# Fitting a minibinder to the helical face of a DUF86 protein

The surface this binder covers is built from helices of a DUF86 domain-containing protein from the Bacteroidota/Chlorobiota group. Its middle is largely nonpolar, with a pair of aromatic side chains at one end and charged groups around the rim. The 90-residue minibinder lays its second and third helices across it.

Target sequence: MSNRDNQILLAILEAIDKIFSYVQNIKNIKEFGINNQVLDASLMNFVVIGELANKLSNEFRNEITTIDWSAIKGFRNIIAHDYFGVNTEEVWQIIHNELPKLKKEIQNIVDLNGNIQRPMF

Starting binder: SDTEEEIEEIIRRFKSFLRNRSADADASELMEFFSQFFEEFVKVFLHHAKHHHHHGDDGGGFFSKLFKKFFEEFLEIMDEFLDDFFDDDD

Computed backbone of the complex, before any changes:
Amino acid sequence: MSNRDNQILLAILEAIDKIFSYVQNIKNIKEFGINNQVLDASLMNFVVIGELANKLSNEFRNEITTIDWSAIKGFRNIIAHDYFGVNTEEVWQIIHNELPKLKKEIQNIVDLNGNIQRPMF
Amino acid sequence: SDTEEEIEEIIRRFKSFLRNRSADADASELMEFFSQFFEEFVKVFLHHAKHHHHHGDDGGGFFSKLFKKFFEEFLEIMDEFLDDFFDDDD
């Protein structure tokens, strides 16, 4: 894994964590659907995740088959093309059912690379 | 239009900020910047789209087209910046 790919993965983790922080105090799907600030911030970070995933090397994406890269790109494309028509219930389900899995997979990859180059802090 | 001019100014400020950014900005600062700038961009569109909607607007296609035009421009700027941000050695 290149240093560039590793830095991109760290940025994806940051974007995921921002989404989790935005929804941290949102109790349910109904509350999410009426909070435009949280929704807009979440959608922007999903777009950023998709952009970052597209910048990962093809070699890296082909090696990592546990992540559905086309689904990540597809969701970014939905937001970019039809922003005001995005289904808020679907976004809520992605945040709670899919995004934690993505974070776990990326964190594992970063942790394995970090064990080779352990930072002082 | 006033809406279009307001959006173009936001995009110009976005470009200017990126050109003058600190070389030491990390990923967290980058994400915060994109989120804040994008939020301002969306607020302008929602404000003007909502105002038009209250007047029985036939221009829903106009605001959707305008949003797509500038959202694509925003994404292109972000794409070039992300390439530059991660391309410090190749």

Nothing here rests on a binding measurement: every structure and outcome is a prediction. Each round mutates the best design so far and is compared with it.

## The second helix and the tail

Round 1 makes V42P in the binder and is predicted to weaken binding. Valine touches target D40 and Y83, whereas proline keeps only D40, and binder S35 loses its hydrogen bond to target N45. Proline lacks a backbone NH and probably distorts the helix.

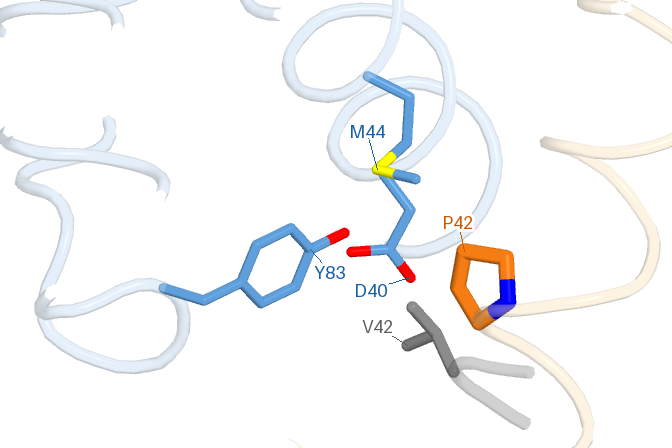
V42P near target D40, M44 and Y83, with the old side chain gray, the new one orange and target residues blue. Dashes in these pictures mark polar contacts in a single prediction; the text counts only contacts that most of the models share.

Round 2 tries D90N, which leaves predicted binding about the same. The terminal aspartate has no lasting contact, and asparagine only grazes target N3 and Q7, so this charge seems to matter little.

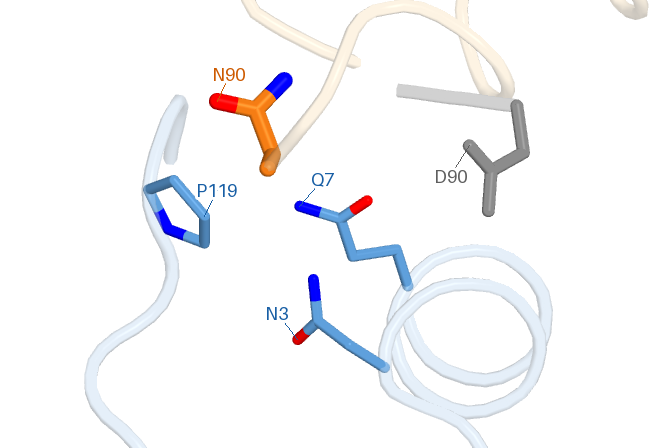
D90N near target N3, Q7 and P119, with the old binder overlaid on the new pose.

F34H, in round 3, is predicted to weaken binding. Phenylalanine only brushes target M44 and V48, and histidine actually sits more firmly against M44, but the salt bridge from binder E32 to target K18 disappears. A polar ring may suit this greasy spot poorly. The starting design stays.

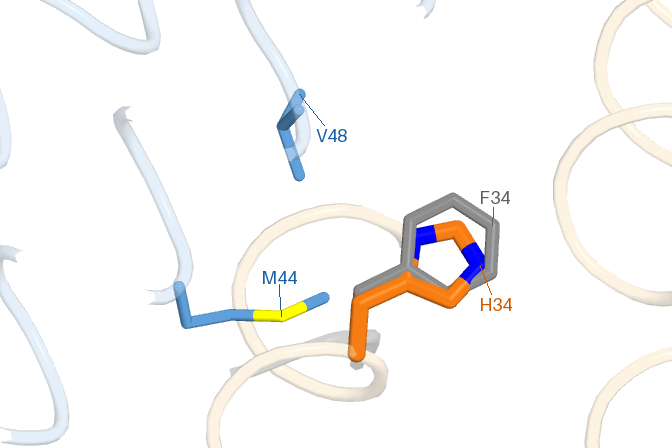
F34H beside target M44 and V48.

## The third helix and its surroundings

In round 4, F71I is expected to weaken binding. Both side chains rest on target A80, so the contacts do not explain the loss. Isoleucine is shorter and branches next to the backbone, which may fit this helical position less well.

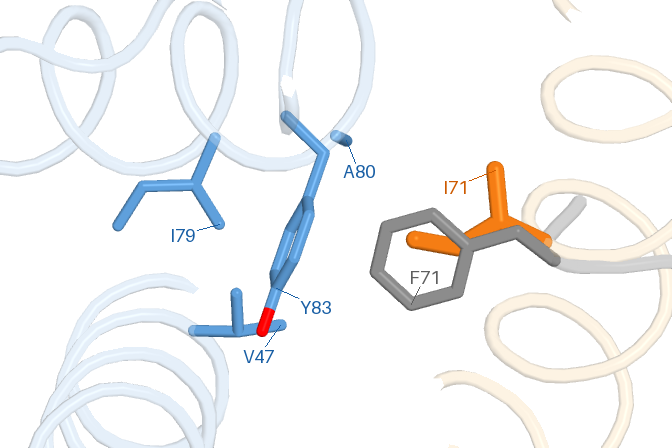
F71I among target V47, I79, A80 and Y83.

Round 5 combines E39L, F71M, F74V and L75N, and is predicted to weaken binding greatly. Beforehand, binder E39 meets target Q37, F71 meets A80, F74 meets M44, and L75 skims V47, E51, R76 and A80. The variant cannot be placed reliably. Thinning the third helix's nonpolar face is a plausible cause, but no single mutation can be blamed.

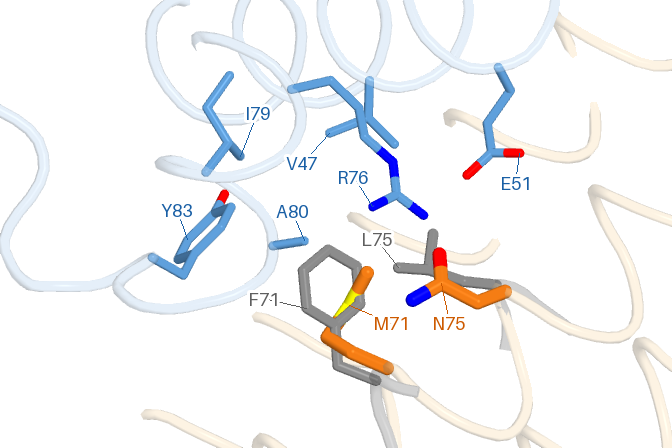
F71M and L75N, overlaid on the earlier pose, near target V47, E51, R76, I79, A80 and Y83.

Round 6 reverses a charge with D79R, and predicted binding holds steady. Aspartate forms a salt bridge with target K55 but lies near the negative E51. Arginine pairs with target E51 but lies near the positive R76. Each charge thus finds a partner and a repulsion, which may explain the tie.

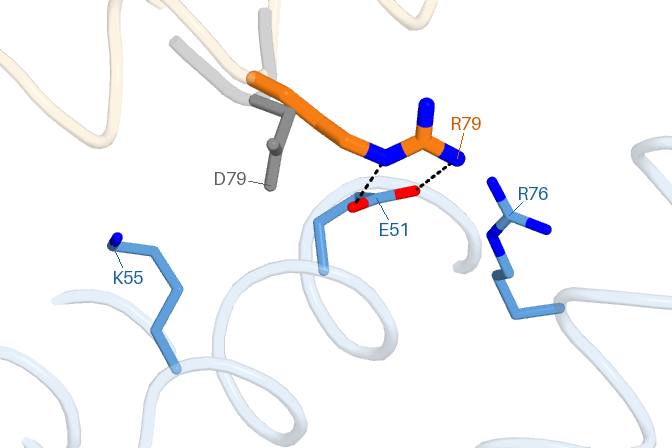
D79R among target E51, K55 and R76.

F71M alone, in round 7, makes no appreciable difference to predicted binding. Methionine keeps the contact with target A80, suggesting that a long, flexible chain can stand in for the ring.

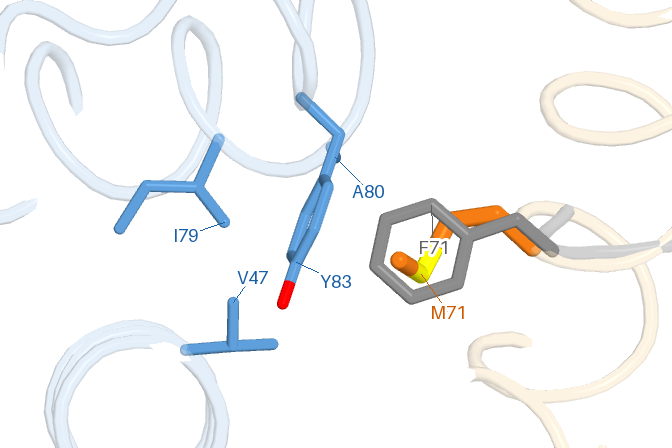
F71M among target V47, I79, A80 and Y83.

Round 8 joins E32M, E39R, F71M and L82A, a set predicted to weaken binding. No trustworthy pose emerges. The mutations remove the glutamates facing target K18 and Q37 and trim the leucine that covers target L52 and K55. Since F71M is tolerated alone, suspicion falls on the other three or on the combination. The starting design remains the best so far.

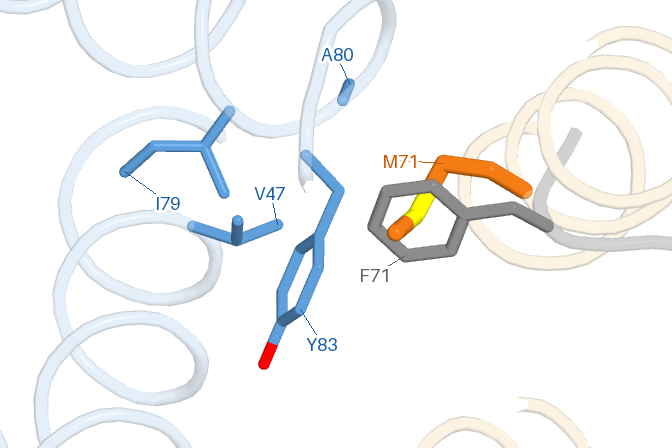
F71M, as part of the combined variant, near target V47, I79, A80 and Y83.

## Around target D40 and Y83

Round 9 introduces E39V, which is predicted to strengthen binding greatly. Glutamate touches only target Q37, while valine nestles against Q37, D40 and A41. It probably helps both by covering this small patch and by removing a negative charge near D40. Further along the helix, binder S28 and E32 gain hydrogen bonds to target K18 and Y22, respectively, and binder M31 reaches target A11. This becomes the best design so far, and later rounds carry V39.

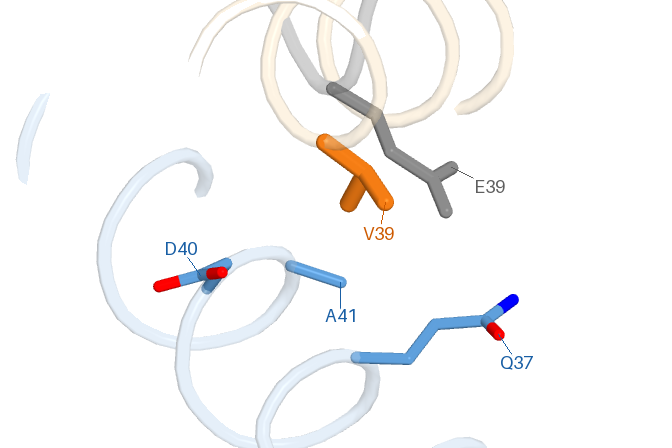
E39V beside target Q37, D40 and A41.

Round 10 applies V42L, L46R, F67Y and D90N, and predicted binding weakens sharply. Binder L42 keeps target D40 and Y83, R46 adds a salt bridge to D40, Y67 hydrogen-bonds to the backbone of I79, and N90 stays free. Meanwhile binder M31 loses target A15 and K18, and binder F34 loses target M44. The new polar bonds apparently do not offset the lost packing, though this round cannot single out a cause.

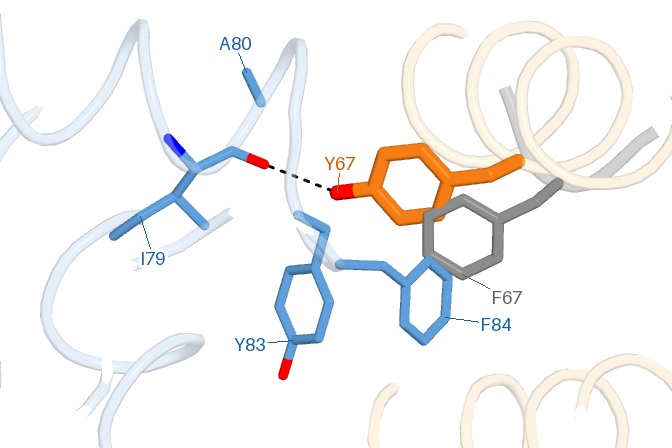
F67Y, as part of the combined variant, near target I79, A80, Y83 and F84.

Together, F38H, L46A, D83F and D89E in round 11 are predicted to weaken binding severely. Before mutation, binder F38 lies against target D40, M44 and Y83, L46 against F84, and D83 pairs with K55, while D89 hardly reaches N3. The variant has no dependable pose, perhaps because central packing and a rim salt bridge are disturbed at once.

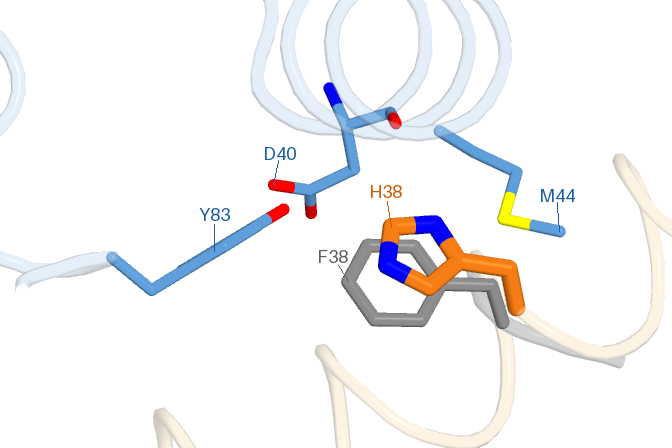
F38H near target D40, M44 and Y83.

## The nonpolar middle and its flanks

Round 12 brings F38L, K43Y, L75T and F86N, with a large predicted weakening of binding. The binder shifts. Its L38 touches target M44 and V48 but not D40 or Y83, and Y43 finds no partner. Binder T75 trades packing against target V47 and A80 for a hydrogen bond to E51. Binder N86 gives up the patch of target Q7, I8, A11 and L52 that phenylalanine covers. The lost nonpolar coverage is a likely cause, though it cannot be apportioned.

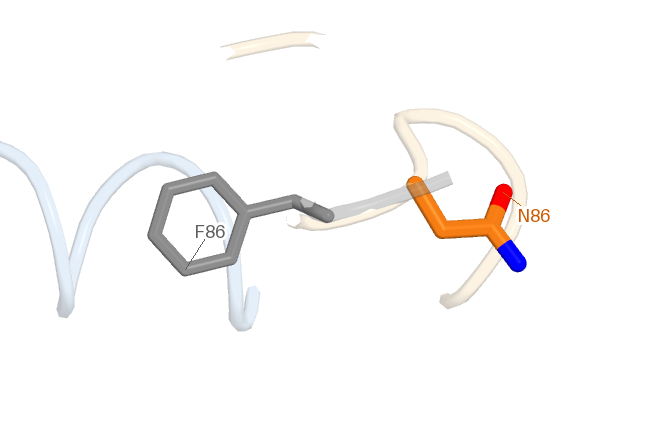
F86N, with the old binder overlaid on the new pose.

Round 13 tests F67Y alone, and it is predicted to weaken binding greatly. Phenylalanine contacts both target Y83 and F84. Tyrosine bonds to the backbone of target I79 but lets go of F84, and binder L75 loses target A80. Accommodating the hydroxyl seems to disturb the surrounding fit, and this mutation could be enough to account for round 10.

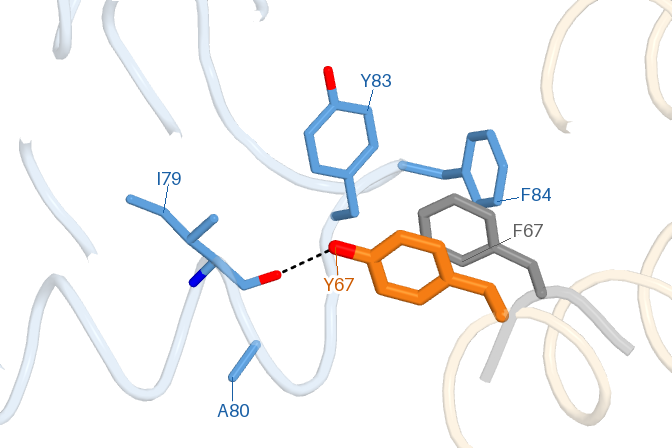
F67Y beside target I79, A80, Y83 and F84.

With F34L in round 14, predicted binding is much weaker. In the best design so far, phenylalanine sits against target M44, whereas leucine merely skims M44 and V48. The contacts with target K18, Y22 and A11 gained in round 9 also vanish. Since histidine fares poorly too, this position appears to need a ring that is both large and nonpolar.

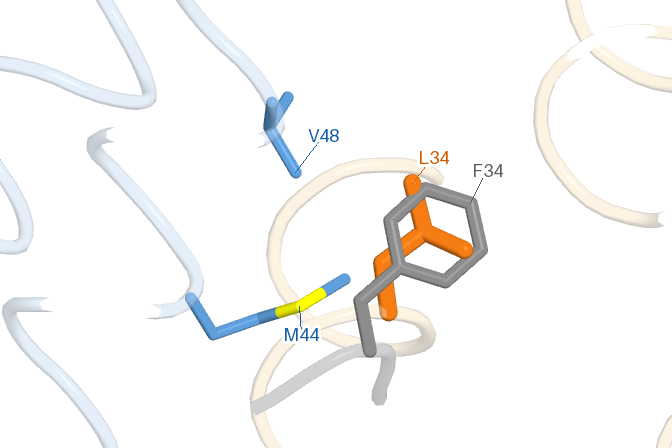
F34L beside target M44 and V48.

Round 15 makes F71Y, and predicted binding is essentially unchanged. Tyrosine keeps target A80 and Y83 and turns the contact with I79 into a backbone hydrogen bond, while some packing elsewhere is lost. The added hydroxyl is tolerated here, unlike at binder position 67, but F71 stays.

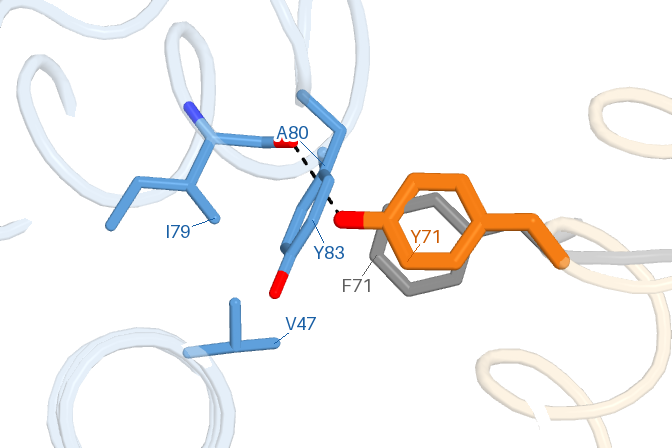
F71Y among target V47, I79, A80 and Y83.

## The polar rim

Round 16 combines E32D, S35T, L46R and F71M, and is predicted to strengthen binding. Binder D32 keeps the salt bridge to target K18 but drops the hydrogen bond to Y22. Binder T35 still bonds to target N45 and now leans on Y22 and A41, as its extra methyl group might allow. Binder R46 retains target F84, reaches N36 and pairs with D40, while M71 holds A80 and Y83. Added packing and charge pairing plausibly help, but the gain belongs to the set, and all four mutations are kept.

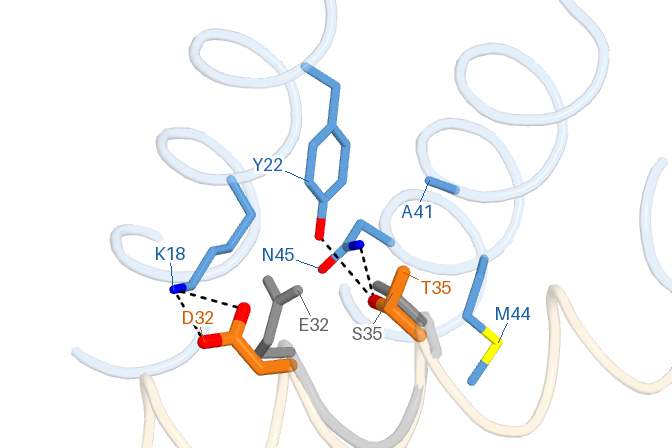
S35T and E32D near target K18, Y22, A41, M44 and N45.

## The interface as a whole

The best design overall carries E32D, S35T, E39V, L46R and F71M. Its interface is modelled with confidence, and it is predicted to bind far more strongly than the starting binder.

Final binder: SDTEEEIEEIIRRFKSFLRNRSADADASELMDFFTQFFVEFVKVFRHHAKHHHHHGDDGGGFFSKLFKKFMEEFLEIMDEFLDDFFDDDD

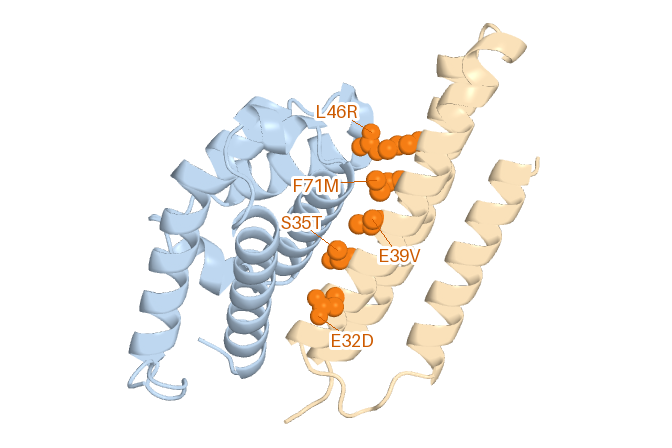
The final complex, with the target pale blue, the binder pale orange and side chains that differ from the start as orange spheres.

The predictions favor a continuous nonpolar face. Binder F34, F38, F74 and M78 gather around target M44, F67 meets target Y83 and F84, and L82 and F86 cover the region around target L52. Of these, only F34 and F67 are tested singly, and both prefer phenylalanine to the alternatives tried. Binder position 71 accepts phenylalanine, methionine or tyrosine against target A80.

Near target D40, the predictions favor valine over glutamate at binder position 39, the clearest single gain. At the rim, the best design uses an acid at 32 for target K18, threonine at 35 for N45, arginine at 46 for D40, and aspartates at 83 and 87 for K55 and R4, though none is tested alone. Binder position 79 tolerates either charge, and the charge at 90 seems dispensable.

The predictions disfavor proline at binder position 42, histidine or leucine at 34, tyrosine at 67, isoleucine at 71, and sets of mutations that shrink the nonpolar face or make it polar.